# Fitting a helical minibinder to a bacterial CoA-binding protein

The most distinctive residue of this site was a phenylalanine on the target's N-terminal helix, where a cluster of binder side chains gathered around its ring. The target was a bacterial CoA-binding protein, and the binder a 91-residue helical miniprotein. Every structure, and every verdict on whether binding rose, fell or held, was computed rather than measured.

Target sequence: MAEKRIIESINCFIHHNEPRDEEVTLLLKKARTIAIVGLSDTPTRDSHSVALYMMEKGYKIIPVNPKCSEILGEKSYPDLLSIPDKVDIVDIFRKTEFIAEIVDEAIKIKAGAVWMQLDLYHEQAARKAREAGLTVIESKCIKIEHAVLLG

Starting binder: SQAYLDYTYSMYKIFLSQILEIIKNRTGATPMMEMLIKQLNKLLKKAEKSKGAKMEKYLFKFKKKFELLVMLVNQKLDKVLAAEAKQEANQ

Structure prediction before any mutation:
């Protein structure tokens, strides 16, 4: 059983900043509005597929893409600061170099959470958001987590 | 901070060594585990030779692949422990 304790210790270290499944489940159940930064109007893109799934599950989706006026029948905003509505989750599909700015905006609008999609992460921005009281998810697909946790 | 990255690197080296010991002594290695181990060692070497954002990138890639290796090792370890418990109950 010493080996199981070693594995548990390793998992605690590599996941110590991650919210528990129960916390993510509660976030997804309570959230109503998701702003998707970098949402594409191209149907074959992951951001578009994720947006459709979350809309089907009853979430209000607010596209954030300065290149589009409308995506999936919803008004698109150039940035988070221009959104007039309360935002529960900021879902990020932009490259790592843009994440710090997006997180600063998410903090300013008092979003409930920042969600970085697969392969997206930023340790300093994540720490800043957590210190500001936001829940932070890095490098996970919100569609997959919703399907797994809420079914 | 660079100090946090250096600490994380040091811990990942220790943890990989511990997992390799479990593989050697308990579970044996699958082809998938062997592939992951090669990739993980390469990422540690790259992280060791780097600093700042570049080091952070390599350590994040390490973390993702290491999670998978740990999961595979844990699954195989569970099977080994169950088999040993069954044999002990029959004695």
């Amino acid at each position: 059983m010493a080996e199981k304790r070693i594995i548990e210790s390793i998992n605690c270290f590599i996941h110590h900043n991650e919210p528990r499944d129960e916390e993510v489940t509660l976030l997804l159940k309570k959230a109503r509005t998701i702003a998707i930064v970098g949402l594409s109007d191209t149907p074959t893109r992951d951001s578009h597929s994720v947006a459709l799934y979350m809309m089907e599950k009853g979430y209000k989706i607010i596209p954030v893409n300065p290149k589009c006026s409308e995506i999936l029948g919803e008004k698109s905003y150039p940035d988070l600061l221009s959104i007039p509505d309360k935002v529960d989750i900021v879902d990020i599909f932009r490259k790592t170099e843009f994440i710090a700015e997006i997180v600063d905006e998410a903090i300013k609008i008092k979003a409930g959470a920042v969600w970085m999609q697969l392969d997206l992460y930023h340790e300093q921005a994540a720490r800043k958001a957590r210190e500001a009281g936001l829940t932070v998810i890095e490098s996970k697909c919100i569609k997959i987590e919703h399907a797994v946790l809420l079914g | 901070s660079q100090a946090y990255l250096d600490y994380t690197y040091s811990m990942y080296k220790i943890f990989l060594s511990q997992i390799l010991e479990i593989i050697k002594n308990r579970t044996g290695a699958t082809p998938m585990m062997e592939m992951l181990i090669k990739q993980l060692n390469k990422l540690l070497k790259k992280a060791e030779k780097s600093k700042g954002a570049k080091m952070e990138k390599y350590l994040f890639k390490f973390k993702k692949k290491f999670e998978l290796l740990v999961m595979l090792v844990n699954q195989k370890l569970d099977k080994v422990l169950a088999a040993e418990a069954k044999q002990e109950a029959n004695q």

In the starting model, that phenylalanine, Phe13, met Tyr7, Met11, Tyr12 and Phe15 from the binder's first helix. The target's Ile6, Ile7 and Ile10 extended the nonpolar strip toward Glu3 and Lys4. The binder's third helix ran alongside and also reached the target's Tyr121 and Glu123. Each trial was compared with the baseline, the best design up to that point.

## Trial 1: R26K and E67L

The binder's Arg26 formed a salt bridge with target Glu3, while Glu67 lay against target His15, near the like charge of Glu18. In our computational screen, R26K with E67L was predicted to leave binding about unchanged, and the baseline stood. Lys26 still touched Glu3 but lost the bridge, and Leu67 met target Ile14. Better nonpolar contact may have offset the lost ion pair.

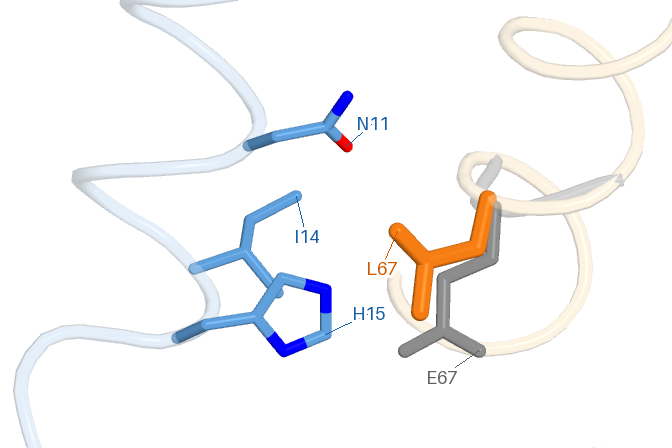
E67L beside Asn11, Ile14 and His15, with the old binder laid onto the new pose, the old side chain gray, the new one orange and target residues blue. Here and below, any dashes link polar atoms that lie close in one sampled model; only those that persist from model to model count as bonds in the text.

## Trial 2: Y7M, I22Y and E67Y

Binder Tyr7 rested on target Phe13, Ile22 nestled among Glu3, Ile6 and Ile7, and Glu67 touched His15. With Y7M, I22Y and E67Y introduced, binding was predicted to weaken sharply, and the variant was dropped. It could not be placed reliably on the target. A tyrosine may have been too bulky for the niche of Ile22, though no substitution was isolated.

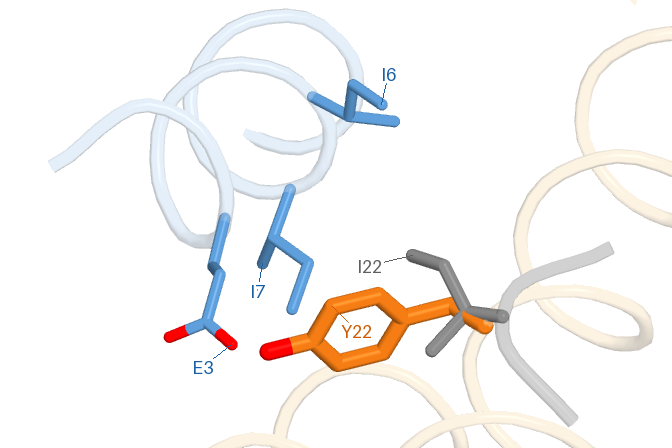
I22Y with target Glu3, Ile6 and Ile7.

## Trial 3: F15H and D78N

Binder Phe15 spanned target Ile10 and Phe13, and Asp78, late in the third helix, paired with target Lys4. Predicted binding stayed put with F15H and D78N, as did the baseline. His15 kept the same partners, probably because it too offers a flat ring, and Asn78 replaced the salt bridge with a hydrogen bond.

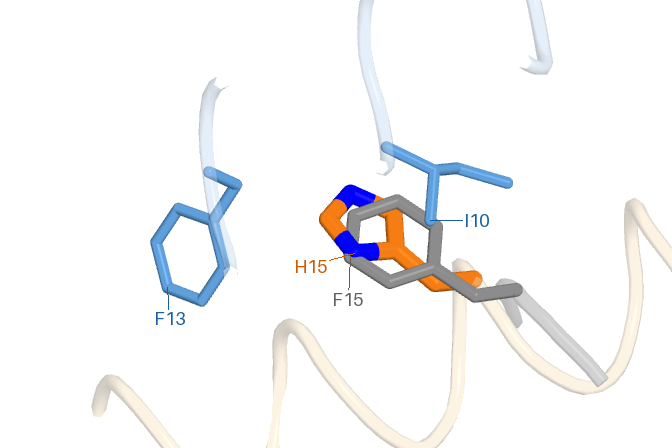
F15H with target Ile10 and Phe13.

## Trial 4: F66H and L77Q

In the binder's third helix, Phe66 covered target Ile10, and Leu77 lay along Glu3 and Lys4. The screen predicted far weaker binding for F66H with L77Q, so neither was kept. No trustworthy pose emerged. Both substitutions put polar groups where hydrophobic ones had been, and either may have spoiled the packing.

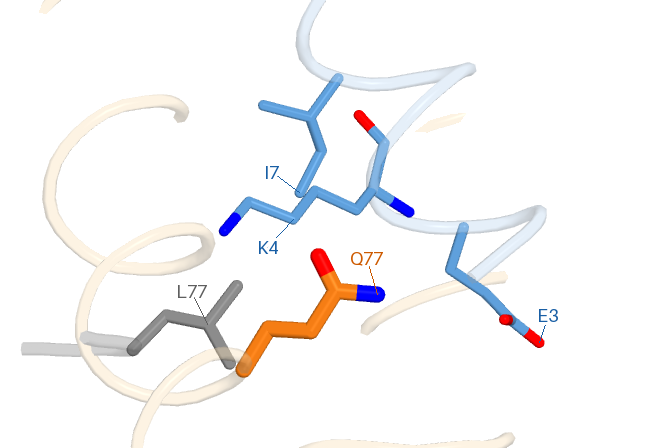
L77Q with target Glu3, Lys4 and Ile7.

## Trial 5: E67K, N74Q and D78N

Binder Glu67 sat near target Glu18, Asn74 touched Ile7 and hydrogen-bonded to Lys4, and Asp78 bridged to that same lysine. With E67K, N74Q and D78N in place, binding was expected to stay about the same, and the baseline held. Lys67 bridged to Glu18, but binder Lys63 lost its own bridge there, and neither Gln74 nor Asn78 bonded to Lys4. The charge reversal apparently just moved an ion pair.

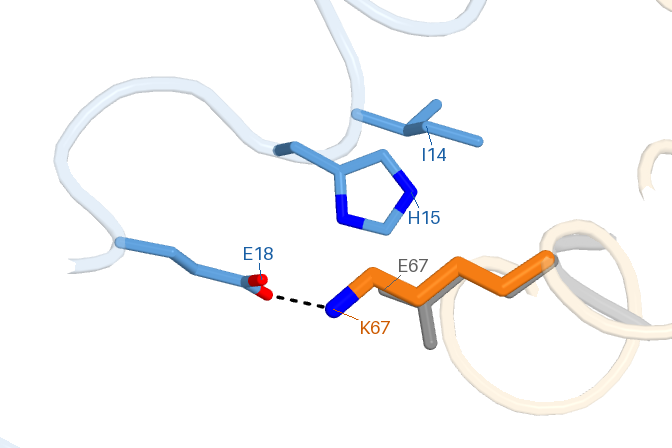
E67K with target Ile14, His15 and Glu18.

## Trial 6: T30S, A53E and D78N

The binder's loop residue Thr30 and third-helix Ala53 had no steady target partner, whereas Asp78 paired with Lys4. Modelled binding held level with T30S, A53E and D78N, and none was carried forward. Ser30 and Glu53 remained out of contact, and Asn78 hydrogen-bonded to Lys4, seemingly an adequate replacement for the charge.

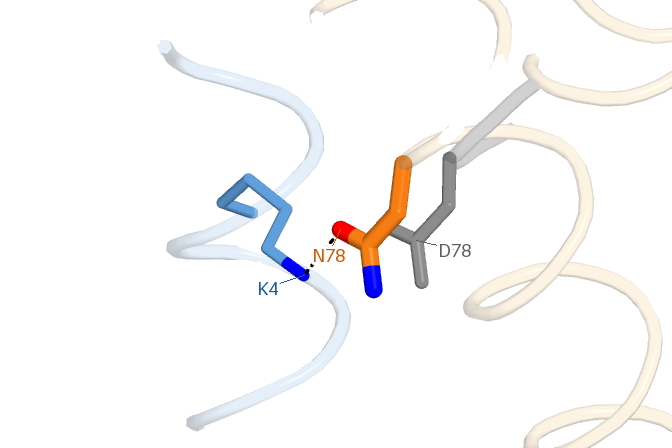
D78N with target Lys4.

## Trial 7: K57E and L77I

Binder Lys57 only grazed target Tyr121, and Leu77 lay against Glu3 and Lys4. In the screen, K57E with L77I was predicted to make little difference, leaving the baseline in place. Glu57 remained peripheral, and Ile77 kept the leucine's partners, although binder Ile22 lost touch with Ile7. Either aliphatic shape seemed able to cover the carbon stems of those charged target residues.

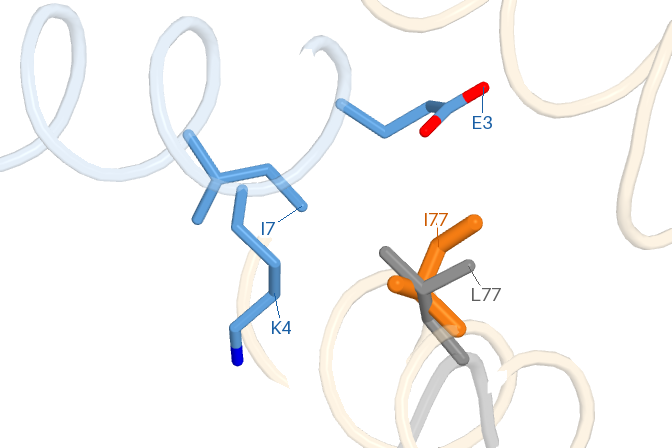
L77I with target Glu3, Lys4 and Ile7.

## Trial 8: R26H, K63N and L81V

Binder Arg26 and Lys63 bridged to target Glu3 and Glu18, respectively, and Leu81 touched Met1 and Lys4. Once R26H, K63N and L81V were introduced, binding was predicted to remain much the same, and the baseline stayed. His26 hydrogen-bonded to Glu3, Asn63 bonded to the backbone of target Ile14, and Val81 reached only Met1. Binder Lys64 took over Glu18, so replacement polar contacts probably cushioned the losses.

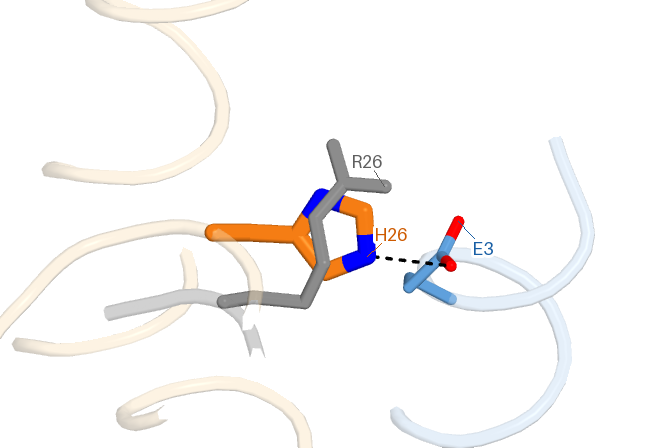
R26H with target Glu3.

## Trial 9: F15R and I19Q

Binder Phe15 and Ile19, a helical turn apart, both met target Ile10, and Phe15 also touched Phe13. Predicted binding went down steeply with F15R and I19Q, and the pair was discarded. The model found no convincing placement. Burying a charge and an amide against this nonpolar strip would probably be costly, though their separate shares were unknown.

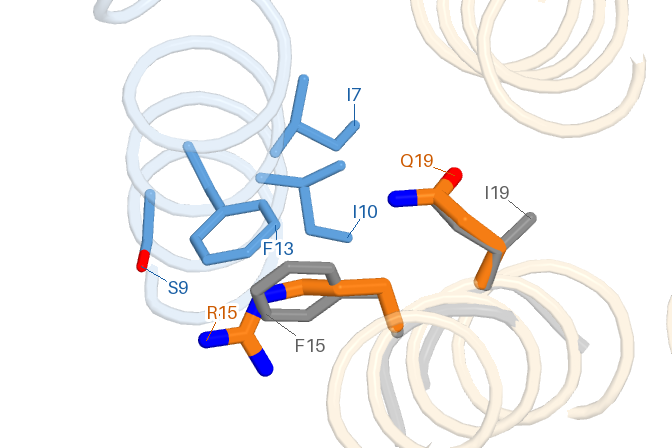
F15R and I19Q with target Ile7, Ser9, Ile10 and Phe13, the variant laid onto the earlier design's pose.

## Trial 10: E67K and N74G

Binder Glu67 touched target His15 near Glu18, and Asn74 engaged Lys4 and Ile7. The screen predicted essentially unchanged binding for E67K with N74G, and the baseline was retained. Lys67 again took Glu18 from binder Lys63, while Gly74 merely brushed Ile7. The asparagine's hydrogen bond therefore looked dispensable here.

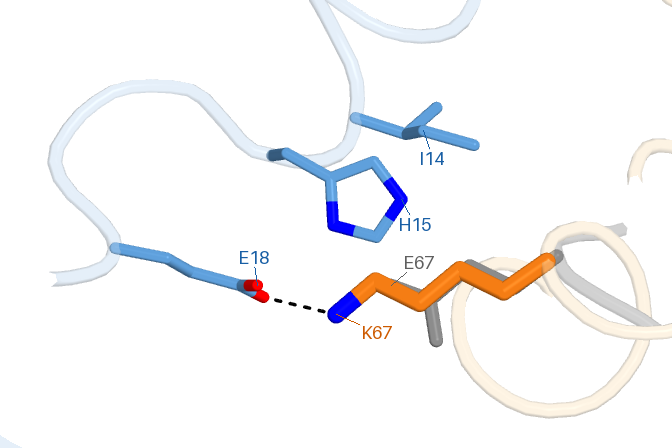
E67K with target Ile14, His15 and Glu18.

## Trial 11: K51S, A53E and D78N

Binder Lys51, in a loop, and Ala53 made no lasting contact with the target, and Asp78 bridged to Lys4. With K51S, A53E and D78N, binding was expected to stay roughly level, so none was adopted. Ser51 and Glu53 found no partners, Asn78 hydrogen-bonded to Lys4, and binder Leu81 slipped off Met1. These positions were probably too peripheral in this pose to matter much.

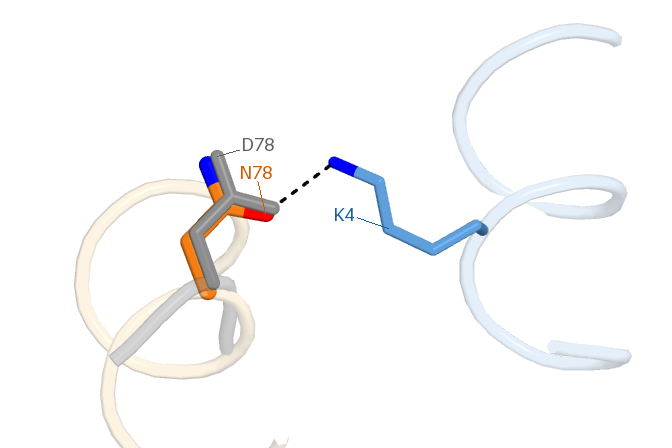
D78N with target Lys4.

## Trial 12: Y7V and D78Q

Binder Tyr7 leaned on target Phe13, and Asp78 paired with Lys4. Computed binding held steady with Y7V and D78Q, leaving the starting design as the baseline. Val7 made no steady contact, Gln78 scarcely reached Lys4, and binder Asn74 and Leu77 let go of that lysine too. Neither Tyr7 nor the hold on Lys4 appeared essential.

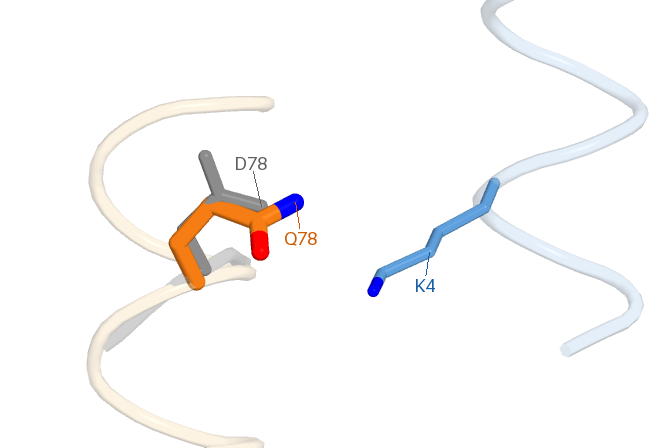
D78Q with target Lys4.

## Trial 13: A53M, E56A and F60R

Early in the binder's third helix, Ala53 had no steady partner, Glu56 bonded to the backbone of target Glu123 despite their like charges, and Phe60 lay on Tyr121 and Ser139. In our screen, A53M, E56A and F60R together were predicted to strengthen binding, and this variant became the baseline.

The pose shifted. Arg60 formed salt bridges with target Asp21 and Glu145 and lay against Ile144 and Val148, although the positive Lys140 was close. Met53 reached Asp46 and Cys141, Ala56 skimmed Leu118 and Ile144, and binder Ser1 and Tyr4 met Asp119. Arginine plausibly suited this patch by offering a charged tip to the acids and a long stem to the nonpolar residues. Removing the Glu56 repulsion may also have helped, but the credit belonged to the set.

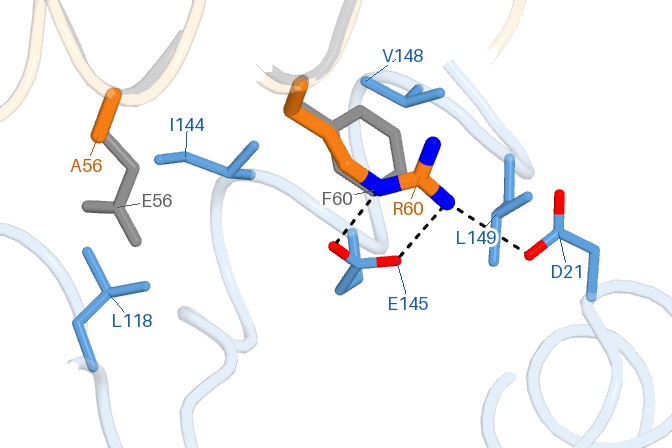
F60R and E56A with target Asp21, Leu118, Ile144, Glu145, Val148 and Leu149, the old binder laid onto the new pose.

## Trial 14: F15L, R60K and L81M

Binder Phe15 covered target Ile10 and Phe13, Arg60 spanned Asp21, Ile144, Glu145 and Val148, and Leu81 touched Lys4. With F15L, R60K and L81M introduced, binding was predicted to weaken greatly, and the baseline was kept. Leu15 and Met81 retained their partners. Lys60 kept the salt bridges but lost Ile144 and Val148, and binder Ser1 and Tyr4 left Asp119. Charge alone may not have sufficed at position 60, though losing the ring at 15 could also have contributed.

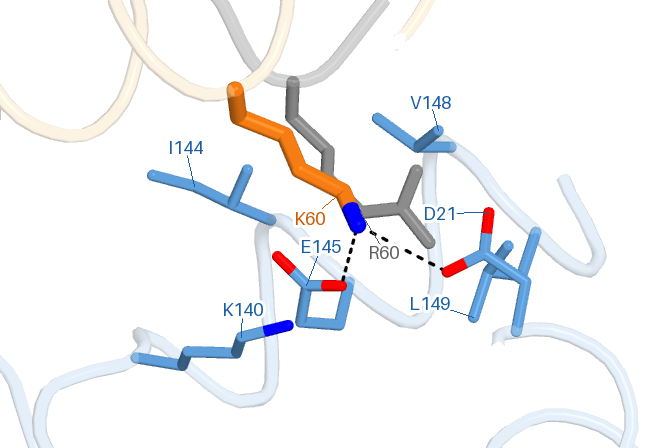
R60K with target Asp21, Lys140, Ile144, Glu145, Val148 and Leu149.

## Trial 15: Y4S and K57L

Binder Tyr4 rested against target Asp119, and Lys57 only skirted Ile144. Predicted binding went up markedly with Y4S and K57L, giving a new baseline. Ser4 hydrogen-bonded to Asp119, the backbone of binder Ser1 joined in, and Leu57 settled onto Ile144. Binder Tyr12 also regained Phe13, which it had left in the pose shift. A small hydroxyl probably let the binder's tip approach the acidic loop, while leucine matched a nonpolar neighbour better than lysine had. Neither was tested alone.

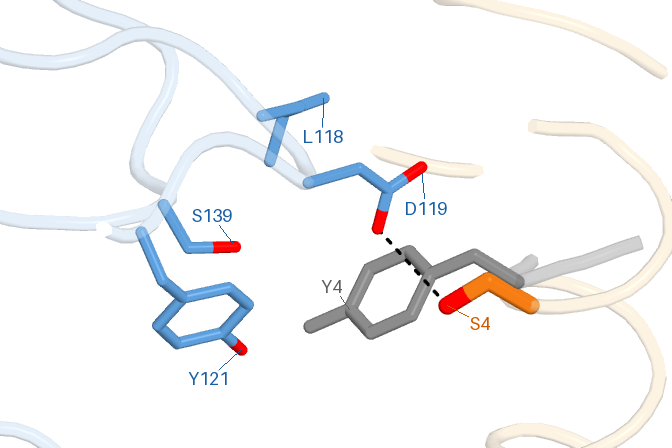
Y4S with target Leu118, Asp119, Tyr121 and Ser139.

## Trial 16: Q18F, R26L and L77T

Binder Gln18 touched target Ile6, Arg26 bridged to Glu3, and Leu77 covered Glu3 and Lys4. The screen predicted weaker binding for Q18F, R26L and L77T, and they were set aside. Phe18 gained no new partner, Leu26 touched Glu3 without a bridge, and Thr77 reached only Lys4. Since the bridge had been lost harmlessly before, thinner packing may have mattered too: binder Tyr12 left Phe13, and Leu81 left Met1.

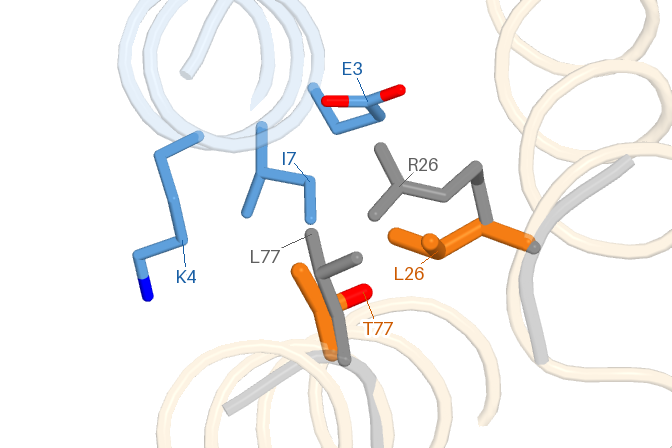
L77T and R26L with target Glu3, Lys4 and Ile7.

## Trial 17: I22R, R26K and V70S

Binder Ile22 sat among target Glu3, Ile6 and Ile7, Arg26 paired with Glu3, and Val70 lightly touched Ile7, Ile10 and Asn11. With I22R, R26K and V70S in place, binding was expected to weaken substantially, and the baseline survived. Arg22 took over the Glu3 bridge but lost Ile7, Lys26 merely touched Glu3, and Ser70 hydrogen-bonded to Asn11. R26K had been tolerated in another combination, so suspicion fell on the polar replacements beside the isoleucine strip.

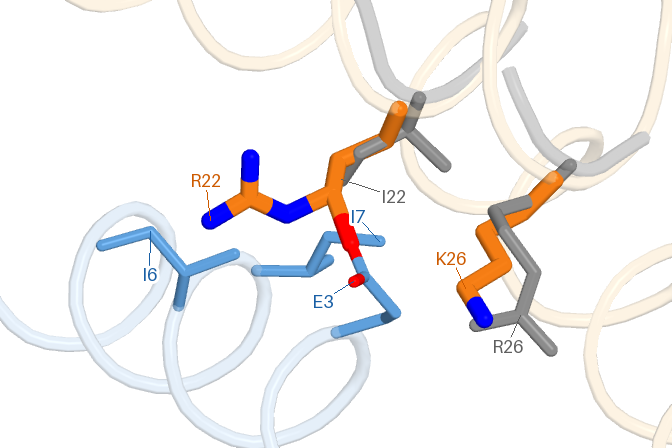
I22R and R26K with target Glu3, Ile6 and Ile7.

## The resulting design

The overall best came from trial 15 and carried Y4S, A53M, E56A, K57L and F60R. It was predicted to bind far better than the starting design, with a confidently modelled interface.

Final binder: SQASLDYTYSMYKIFLSQILEIIKNRTGATPMMEMLIKQLNKLLKKAEKSKGMKMALYLRKFKKKFELLVMLVNQKLDKVLAAEAKQEANQ

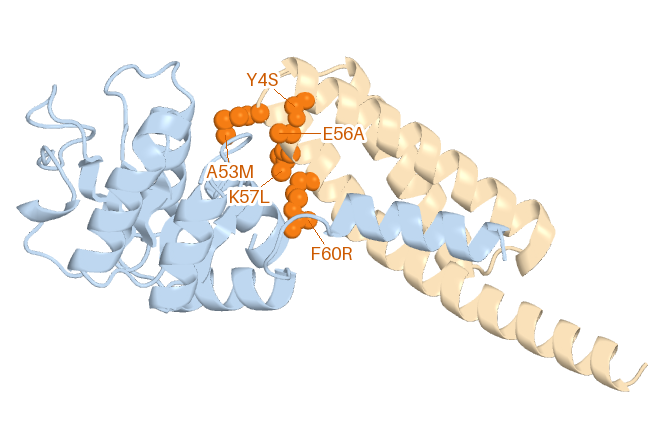
The final complex, with the target pale blue, the binder pale orange and side chains that differ from the start as orange spheres.

## What this target wanted from a binder

The predictions favored nonpolar cover for the target's Ile6, Ile7, Ile10 and Phe13: a ring at binder position 15, compact aliphatic side chains at 19, 22 and 70, and phenylalanine at 66. Nearby, leucine or isoleucine suited 77. These preferences were inferred from combined substitutions.

They also favored reaching the target's C-terminal helix, with methionine at binder position 53 beside Asp46 and Lys143, alanine at 56, leucine at 57 against Ile144, and arginine at 60 joining Asp21 and Glu145 while covering Ile144 and Val148. Serines at binder positions 1 and 4 supplied hydrogen bonds to target Asp119.

Binder positions 26, 63, 67, 74 and 78 tolerated variety in the starting pose, and rearranging their polar contacts brought no predicted gain. The changes to avoid were charges or amides against the isoleucine strip, extra bulk at 22, polar replacements at 77, and possibly lysine in place of Arg60.